# Exploring a minibinder interface, one substitution at a time

The target is a maleylpyruvate isomerase family mycothiol-dependent enzyme from Actinomycetota.

Target sequence: MVDPTEQYLENAARFSTVVRATEDWDAQSPCDDWKAREVVDHVVDTQRDFLATREADLGERPEGSPVEVWQRHLEGVQRLLEDRSLVTSRYDGYFGPTTVEETLATFYGFDLMVHRWDLGLSNGREITFEDAEMDALERDIGRFGPSLYSEGICKPPIEVPEGSSRQTRILGRLGRAT

Starting minibinder: MSPRLRFILNKKPDLFQTMDVIGRMSDEELEEALEELEEMDDEEYSERIRRLIEMVEELIRLRAERR

In silico complex, binder last:
Amino acid sequence: MVDPTEQYLENAARFSTVVRATEDWDAQSPCDDWKAREVVDHVVDTQRDFLATREADLGERPEGSPVEVWQRHLEGVQRLLEDRSLVTSRYDGYFGPTTVEETLATFYGFDLMVHRWDLGLSNGREITFEDAEMDALERDIGRFGPSLYSEGICKPPIEVPEGSSRQTRILGRLGRAT
Amino acid sequence: MSPRLRFILNKKPDLFQTMDVIGRMSDEELEEALEELEEMDDEEYSERIRRLIEMVEELIRLRAERR
Repeated sequence: MVDPTEQYLENAARFSTVVRATEDWDAQSPCDDWKAREVVDHVVDTQRDFLATREADLGERPEGSPVEVWQRHLEGVQRLLEDRSLVTSRYDGYFGPTTVEETLATFYGFDLMVHRWDLGLSNGREITFEDAEMDALERDIGRFGPSLYSEGICKPPIEVPEGSSRQTRILGRLGRAT
Repeated sequence: MSPRLRFILNKKPDLFQTMDVIGRMSDEELEEALEELEEMDDEEYSERIRRLIEMVEELIRLRAERR
């Protein structure tokens, strides 16, 4: 695996670009329950919940516009990632021994990639995944398996037209129509 | 009922947090959780309970394969 901290920060930077480009925070996202602003809330809050259970609490939740909330959240995670002892300590994860930085890079990297697409589409932008991102998404879909379709994560897979691009097929496996 | 299983059933954490909590269970704790979940499934159908059973069974299998 490439450096997990680098991997997380790369995914976070790509998410940041879409956050900064978002103009209508009340626009409906592809997720029925979420407007654009709530996509950011989800990404921030699920990471905070995880970190709190690992005694890596980021303190008070940032307040402000969605851009400010995301920016301050990322600054907090960047500061946490400098605490090398904390973020590289091993613990028993679901798929085996892991670390905070590895979990941020994998589970929450998947979250960042998928929700970057959701946020972009809420405002009419077509997000294109690079080949490496599609490789990671396909691996993660396989690892999480049917659990992806638990309430509140993904809608059931949808069929896509024959001849659809690789990205369209991945999004369909995530319950997302293009 | 173990505290970890109680947390999952009462607080209904998201998928990744649920995986994290289940991942902390000892082998003995997993077997006990599975028995309790199966009793709940026998009493009343719940898609959520069935998904939890699948996650616990998968973890038991993964740990057995790594030994």

None of these binders has been made or tested, so every structure and binding effect is a prediction.

## 1. Gln17Met

Replacing Gln17 in the binder's second helix with methionine leaves predicted affinity about level. Glutamine only grazes the target's Asp49 and Thr53, while the flexible, nonpolar methionine settles against both and reaches Phe50 too. The closer fit brings no clear benefit, so the starting design remains the template, the design on which the next variant is built.

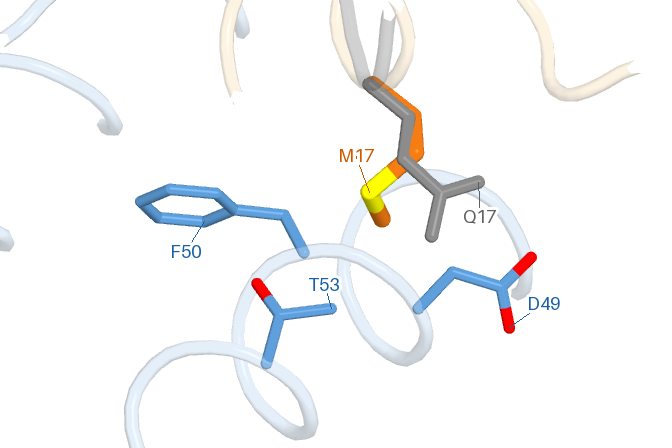
Gln17Met, with the old side chain in gray, the new one in orange, and target residues Asp49, Phe50 and Thr53 in blue. Dashes in these pictures mark polar contacts in a single prediction; a bond that most other predictions lack is treated as absent in the text.

## 2. Glu38Arg

Glu38Arg, a charge reversal in the binder's third helix, makes little difference to predicted affinity. Neither side chain keeps up any contact with the target, which probably explains why either charge will do. The template keeps Glu38.

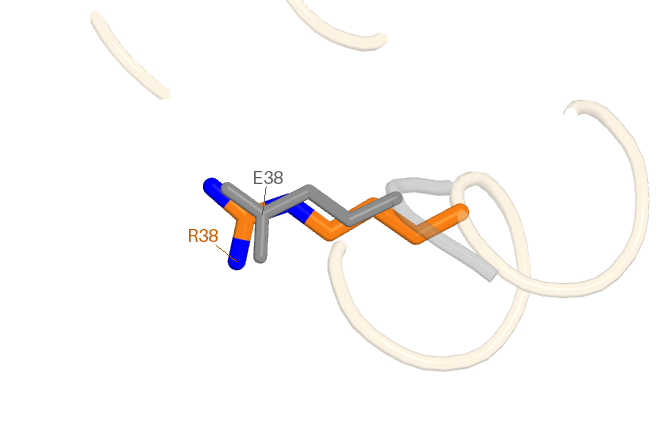
Glu38Arg, with no target residue near enough to show.

## 3. Asp20Thr

With Asp20Thr in the second helix, predicted affinity rises. Aspartate only skims the target's Phe50, Thr53, Arg54 and Tyr91, whereas threonine rests against Phe50. A neutral side chain with a methyl group plausibly suits that aromatic ring better than a carboxylate, which prefers water.

Nearby, binder Gln17 gains contact with target Asp49, and binder Arg24 loses a hydrogen bond to target Thr53. This variant becomes the template.

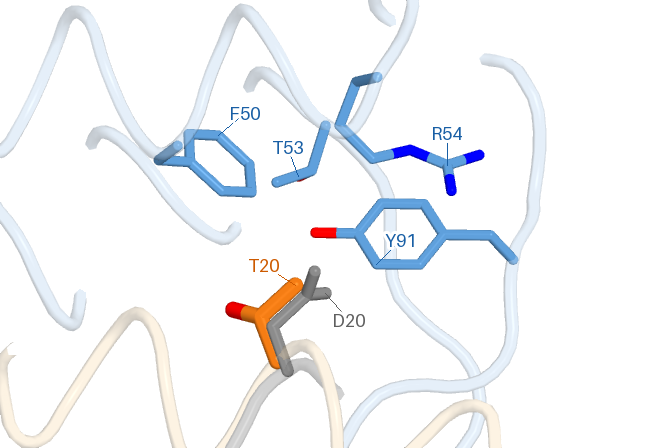
Asp20Thr beside the target's Phe50, Thr53, Arg54 and Tyr91.

## 4. Asp14Thr

Asp14Thr, in the loop leading into the second helix, makes the design less likely to bind, by the model. Aspartate forms a hydrogen bond with target Thr46, while threonine merely leans on that residue. Losing the bond is a tempting explanation, but this variant alone cannot separate it from the effect of adding a branched side chain to the loop. Asp14 stays.

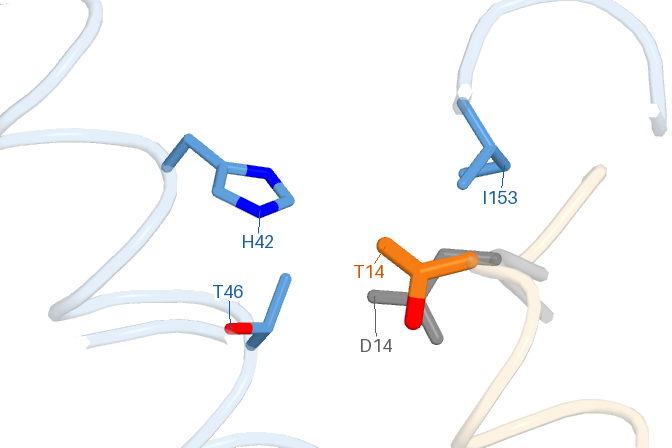
Asp14Thr with target residues His42, Thr46 and Ile153.

## 5. Met55Lys

Predicted affinity falls when Met55, in the binder's fourth helix, becomes lysine. The backbone hydrogen bond to target Tyr94 survives, and lysine adds packing there and a hydrogen bond to target Ser147. Binder Glu58 also engages Tyr94, and binder Leu15 meets target Leu148.

These gains do not explain the fall. One possibility is that drawing a charged group partly out of water costs more than the contacts repay. The template retains Met55.

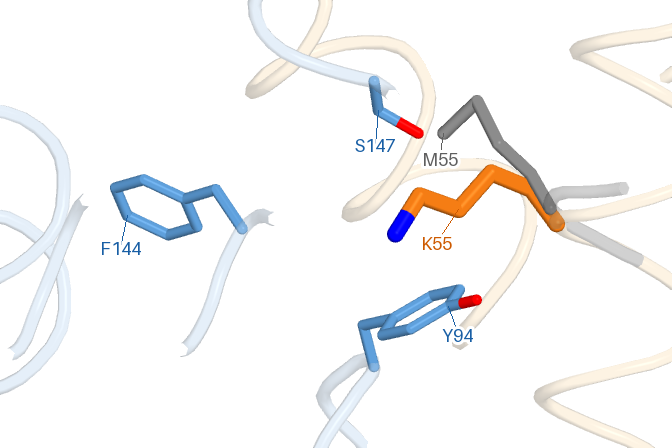
Met55Lys near the target's Tyr94, Phe144 and Ser147.

## 6. Phe16Ile

Phe16Ile, in the second helix, sends predicted affinity sharply down. The binder's phenylalanine nestles in an aromatic cluster formed by the target's Phe107, Tyr108, Phe110 and Phe144. With isoleucine, the model cannot place the binder reliably. Isoleucine is hydrophobic too, so the site seems to need the reach and flat shape of a ring. Phe16 is kept.

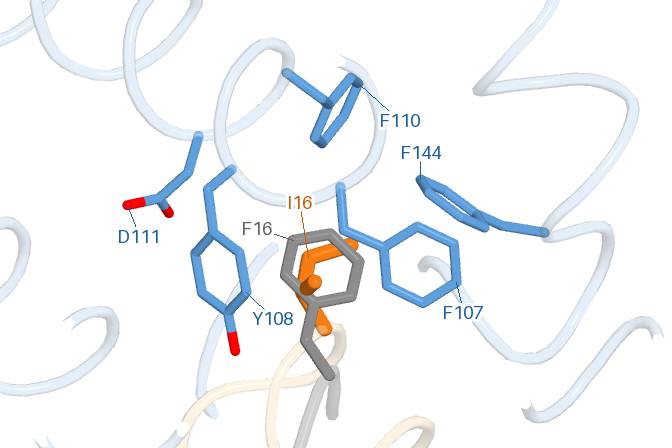
Phe16Ile among target residues Phe107, Tyr108, Phe110, Asp111 and Phe144.

## 7. Asp14Leu

Back in the loop, the Asp14Leu variant is about as likely to bind as the template, by the model. Leucine gives up the hydrogen bond to target Thr46 and just brushes target His42, while binder Arg66 gains a hydrogen bond to the backbone of target Phe95.

The Thr46 bond therefore looks dispensable, and threonine's penalty may owe more to its branching close to the backbone. The template is unchanged.

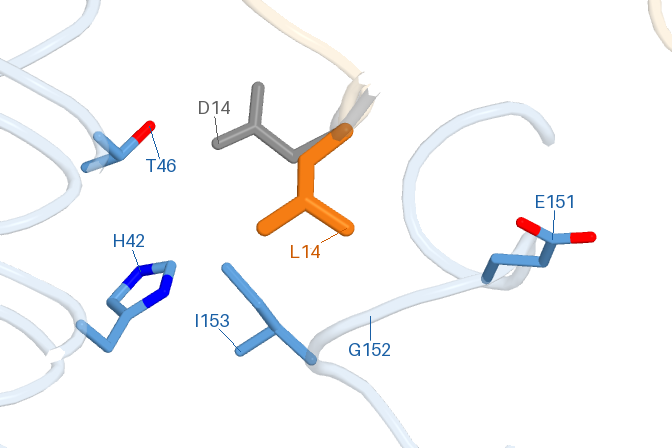
Asp14Leu with the target's His42, Thr46, Glu151, Gly152 and Ile153.

## 8. Leu15Arg

By the model, Leu15Arg at the start of the second helix leaves the design far less likely to bind. Leucine lies against the target's Ser147 and Ile153, and with arginine no dependable bound arrangement emerges. A long, charged side chain probably fits poorly where a compact, nonpolar one sits. Leu15 remains.

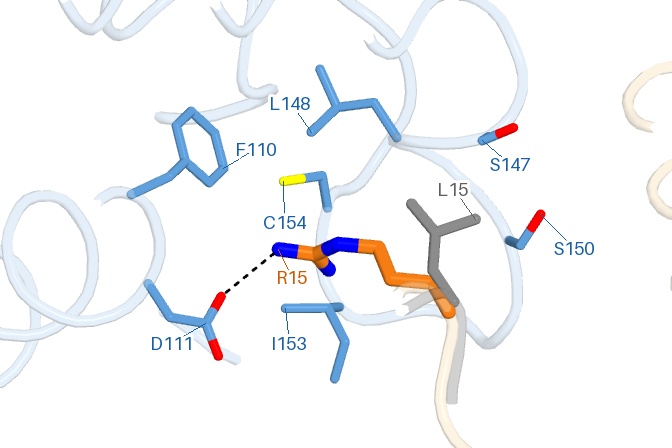
Leu15Arg amid target residues including Phe110, Asp111, Ser147, Leu148 and Ile153.

## 9. Arg48Asp

Predicted affinity holds steady with Arg48Asp in the fourth helix. Arginine makes only glancing contact with target Glu151, and aspartate puts a negative charge near that acidic residue. Like charges repel, but water may screen them at the edge of the interface. The substitution is not carried forward.

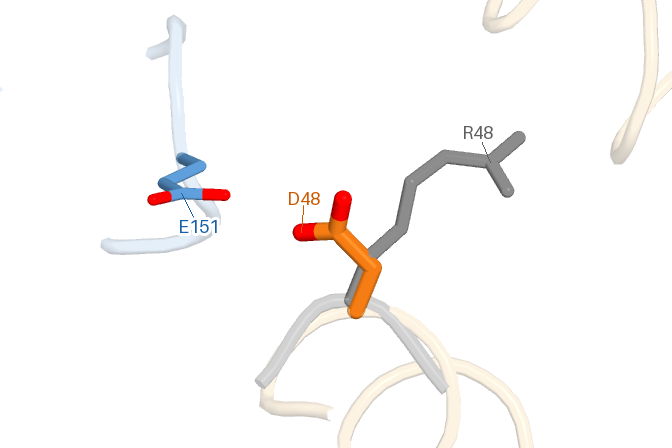
Arg48Asp next to target Glu151.

## 10. Gln17Met

Gln17Met returns, now on the template carrying Thr20, and predicted affinity rises. Both side chains lie against the target's Asp49 and Thr53, so the contact changes are elsewhere: binder Leu15 gains packing with target Leu148 and binder Met55 with target Tyr94, while binder Thr20 loses its hold on target Phe50.

Methionine may let the binder seat itself a little differently. Since the same substitution is neutral in the starting design, its benefit appears to depend on Thr20. The new template carries both.

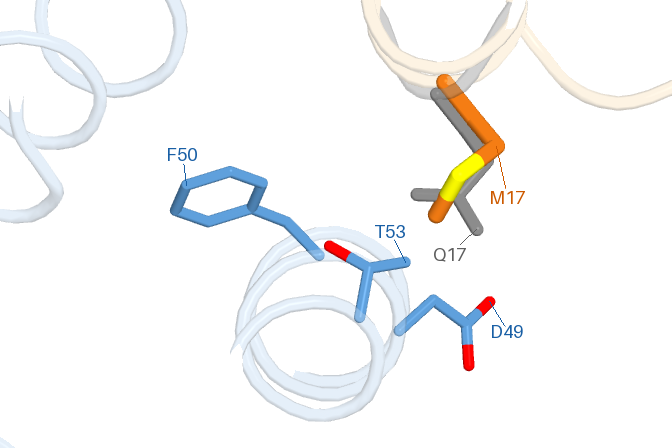
Gln17Met alongside the target's Asp49, Phe50 and Thr53.

## 11. Glu58Asp

Shortening Glu58 to aspartate in the binder's fourth helix has no clear effect on predicted affinity. Both acids sit at the fringe of target Tyr94, so the charge is preserved and there is little contact to lose. Glu58 stays.

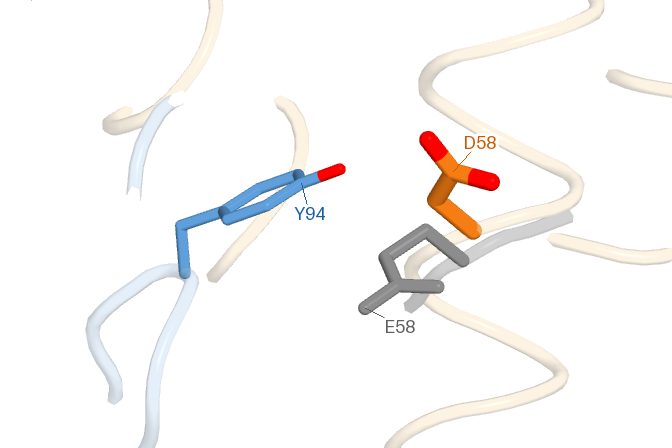
Glu58Asp beside target Tyr94.

## 12. Phe16Ala

Predicted affinity falls steeply with Phe16Ala. Alanine's methyl group cannot fill the space the ring occupies among the target's Phe107, Tyr108, Phe110 and Phe144, and the binder's placement becomes uncertain. Together with the isoleucine result, this suggests that binder Phe16 is an anchor. The template keeps it.

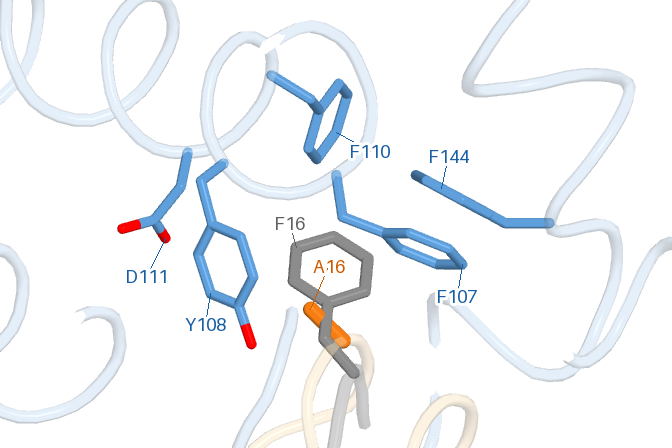
Phe16Ala with the target's Phe107, Tyr108, Phe110, Asp111 and Phe144.

## 13. Leu59Asn

Leu59Asn, in the fourth helix, gives a variant that is more likely to bind, by the model. Leucine offers target Tyr94 only nonpolar contact. Asparagine stays against it and adds a hydrogen bond to its backbone. Tyr94 lies in a loop, where backbone groups are often free to pair with an amide, which may explain the gain.

Binder Glu58 now also rests on Tyr94 and hydrogen-bonds to it. Binder Thr20 regains target Phe50, while binder Asp14 loses its bond to target Thr46. This variant becomes the template.

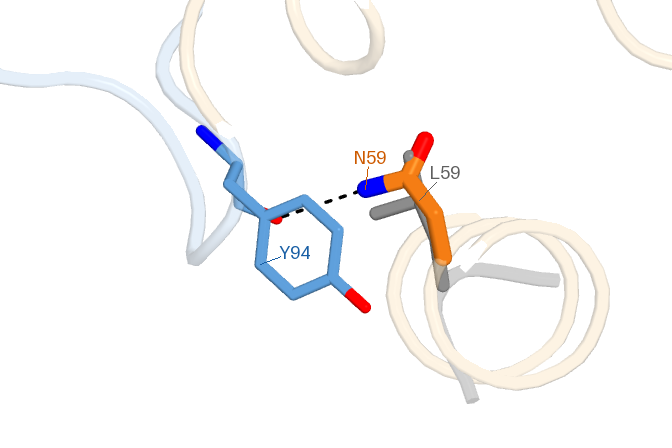
Leu59Asn next to target Tyr94.

## 14. Glu58Asp

On the template with Asn59, Glu58Asp leaves predicted affinity essentially where it is. This time glutamate has both a hydrogen bond and close contact with target Tyr94, and the shorter aspartate scarcely reaches that residue. Those interactions apparently add little, hinting that they are not the main source of the Leu59Asn gain. Glu58 is retained.

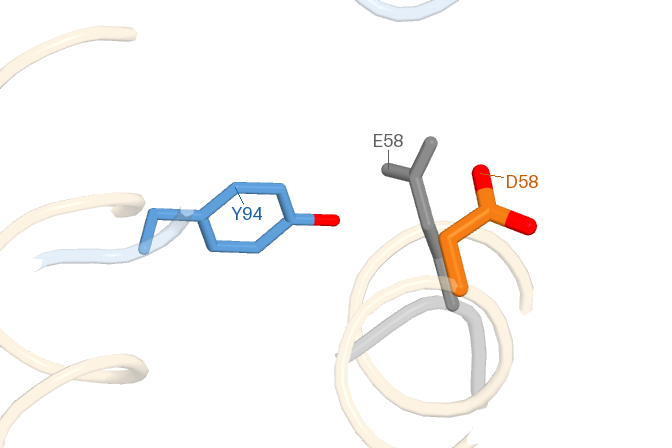
Glu58Asp and the target's Tyr94.

## 15. Arg48Tyr

The Arg48Tyr variant is neither more nor less likely to bind, by the model. Arginine's faint contact with target Glu151 disappears, and tyrosine finds no lasting partner. Binder Glu58 also loses its hydrogen bond to target Tyr94. With basic, acidic and aromatic side chains faring alike, position 48 looks peripheral, and the template stands.

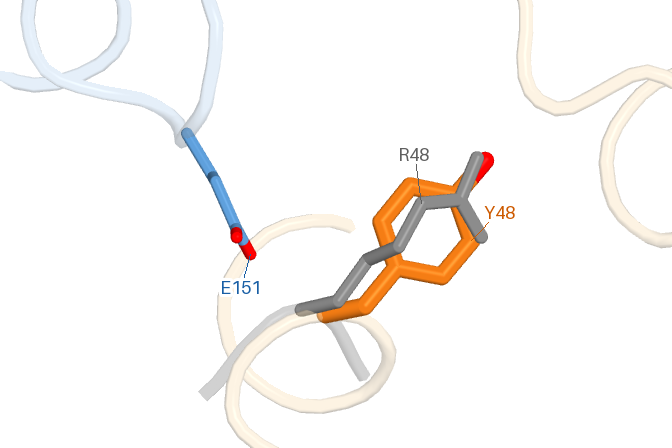
Arg48Tyr near target Glu151.

## 16. Arg51Asp

Arg51Asp reverses a charge one turn further along the fourth helix, and predicted affinity hardly moves. Like arginine, aspartate sits against target Ser150, and it adds a hydrogen bond to the backbone of target Glu151. Meanwhile the bond between binder Glu58 and target Tyr94 is lost. The exchange brings no evident advantage, so Arg51 stays.

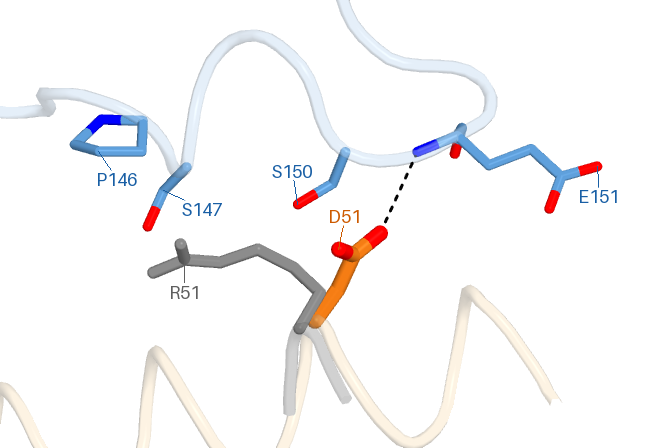
Arg51Asp with target residues Pro146, Ser147, Ser150 and Glu151.

## 17. Arg51Gln

With Arg51Gln, predicted affinity is again about the same. Glutamine keeps the contact with target Ser150 and hydrogen-bonds to the backbone of target Glu151, while binder Arg66 bonds to the backbone of target Phe95. Such bonds may simply replace ones made with water, for little net gain. The substitution is not adopted.

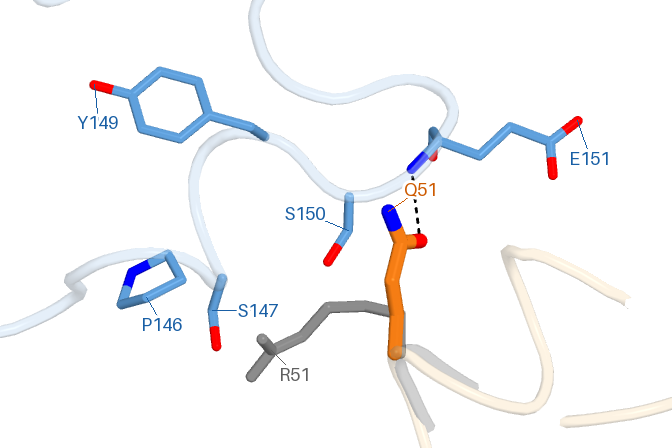
Arg51Gln with the target's Pro146, Ser147, Tyr149, Ser150 and Glu151.

## What this target wants

The best design is variant 13, which combines Asp20Thr, Gln17Met and Leu59Asn. By the model, it is far more likely to bind than the starting design.

Final sequence: MSPRLRFILNKKPDLFMTMTVIGRMSDEELEEALEELEEMDDEEYSERIRRLIEMVEENIRLRAERR

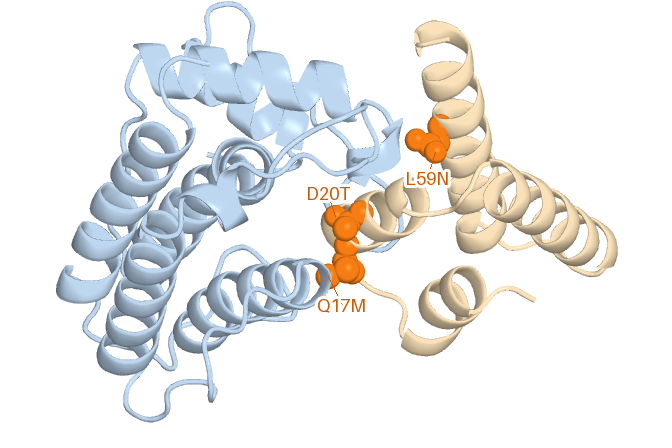
The final complex, with the target in pale blue, the binder in pale orange, and the substituted Met17, Thr20 and Asn59 side chains as orange spheres.

The predictions favor a hydrophobic anchor on the binder's second helix: an aromatic Phe16 among the target's Phe107, Tyr108, Phe110 and Phe144, and a nonpolar Leu15 against its Ser147, Leu148 and Ile153. They also favor the uncharged pair Met17 and Thr20 over the target's Asp49, Phe50 and Thr53.

Against the target's Tyr94 loop, they prefer a small amide at binder position 59 that can reach the backbone, and methionine over lysine at 55. Binder Met19, Ile22 and Leu62 add nonpolar contact with this loop, although no variant probes them.

The changes to avoid, by the model, are removing the ring at binder position 16, placing a positive charge at 15 or 55, and putting threonine at 14. Positions 38, 48, 51 and 58 tolerate the substitutions tried, and an extra hydrogen bond does not by itself ensure that predicted affinity rises.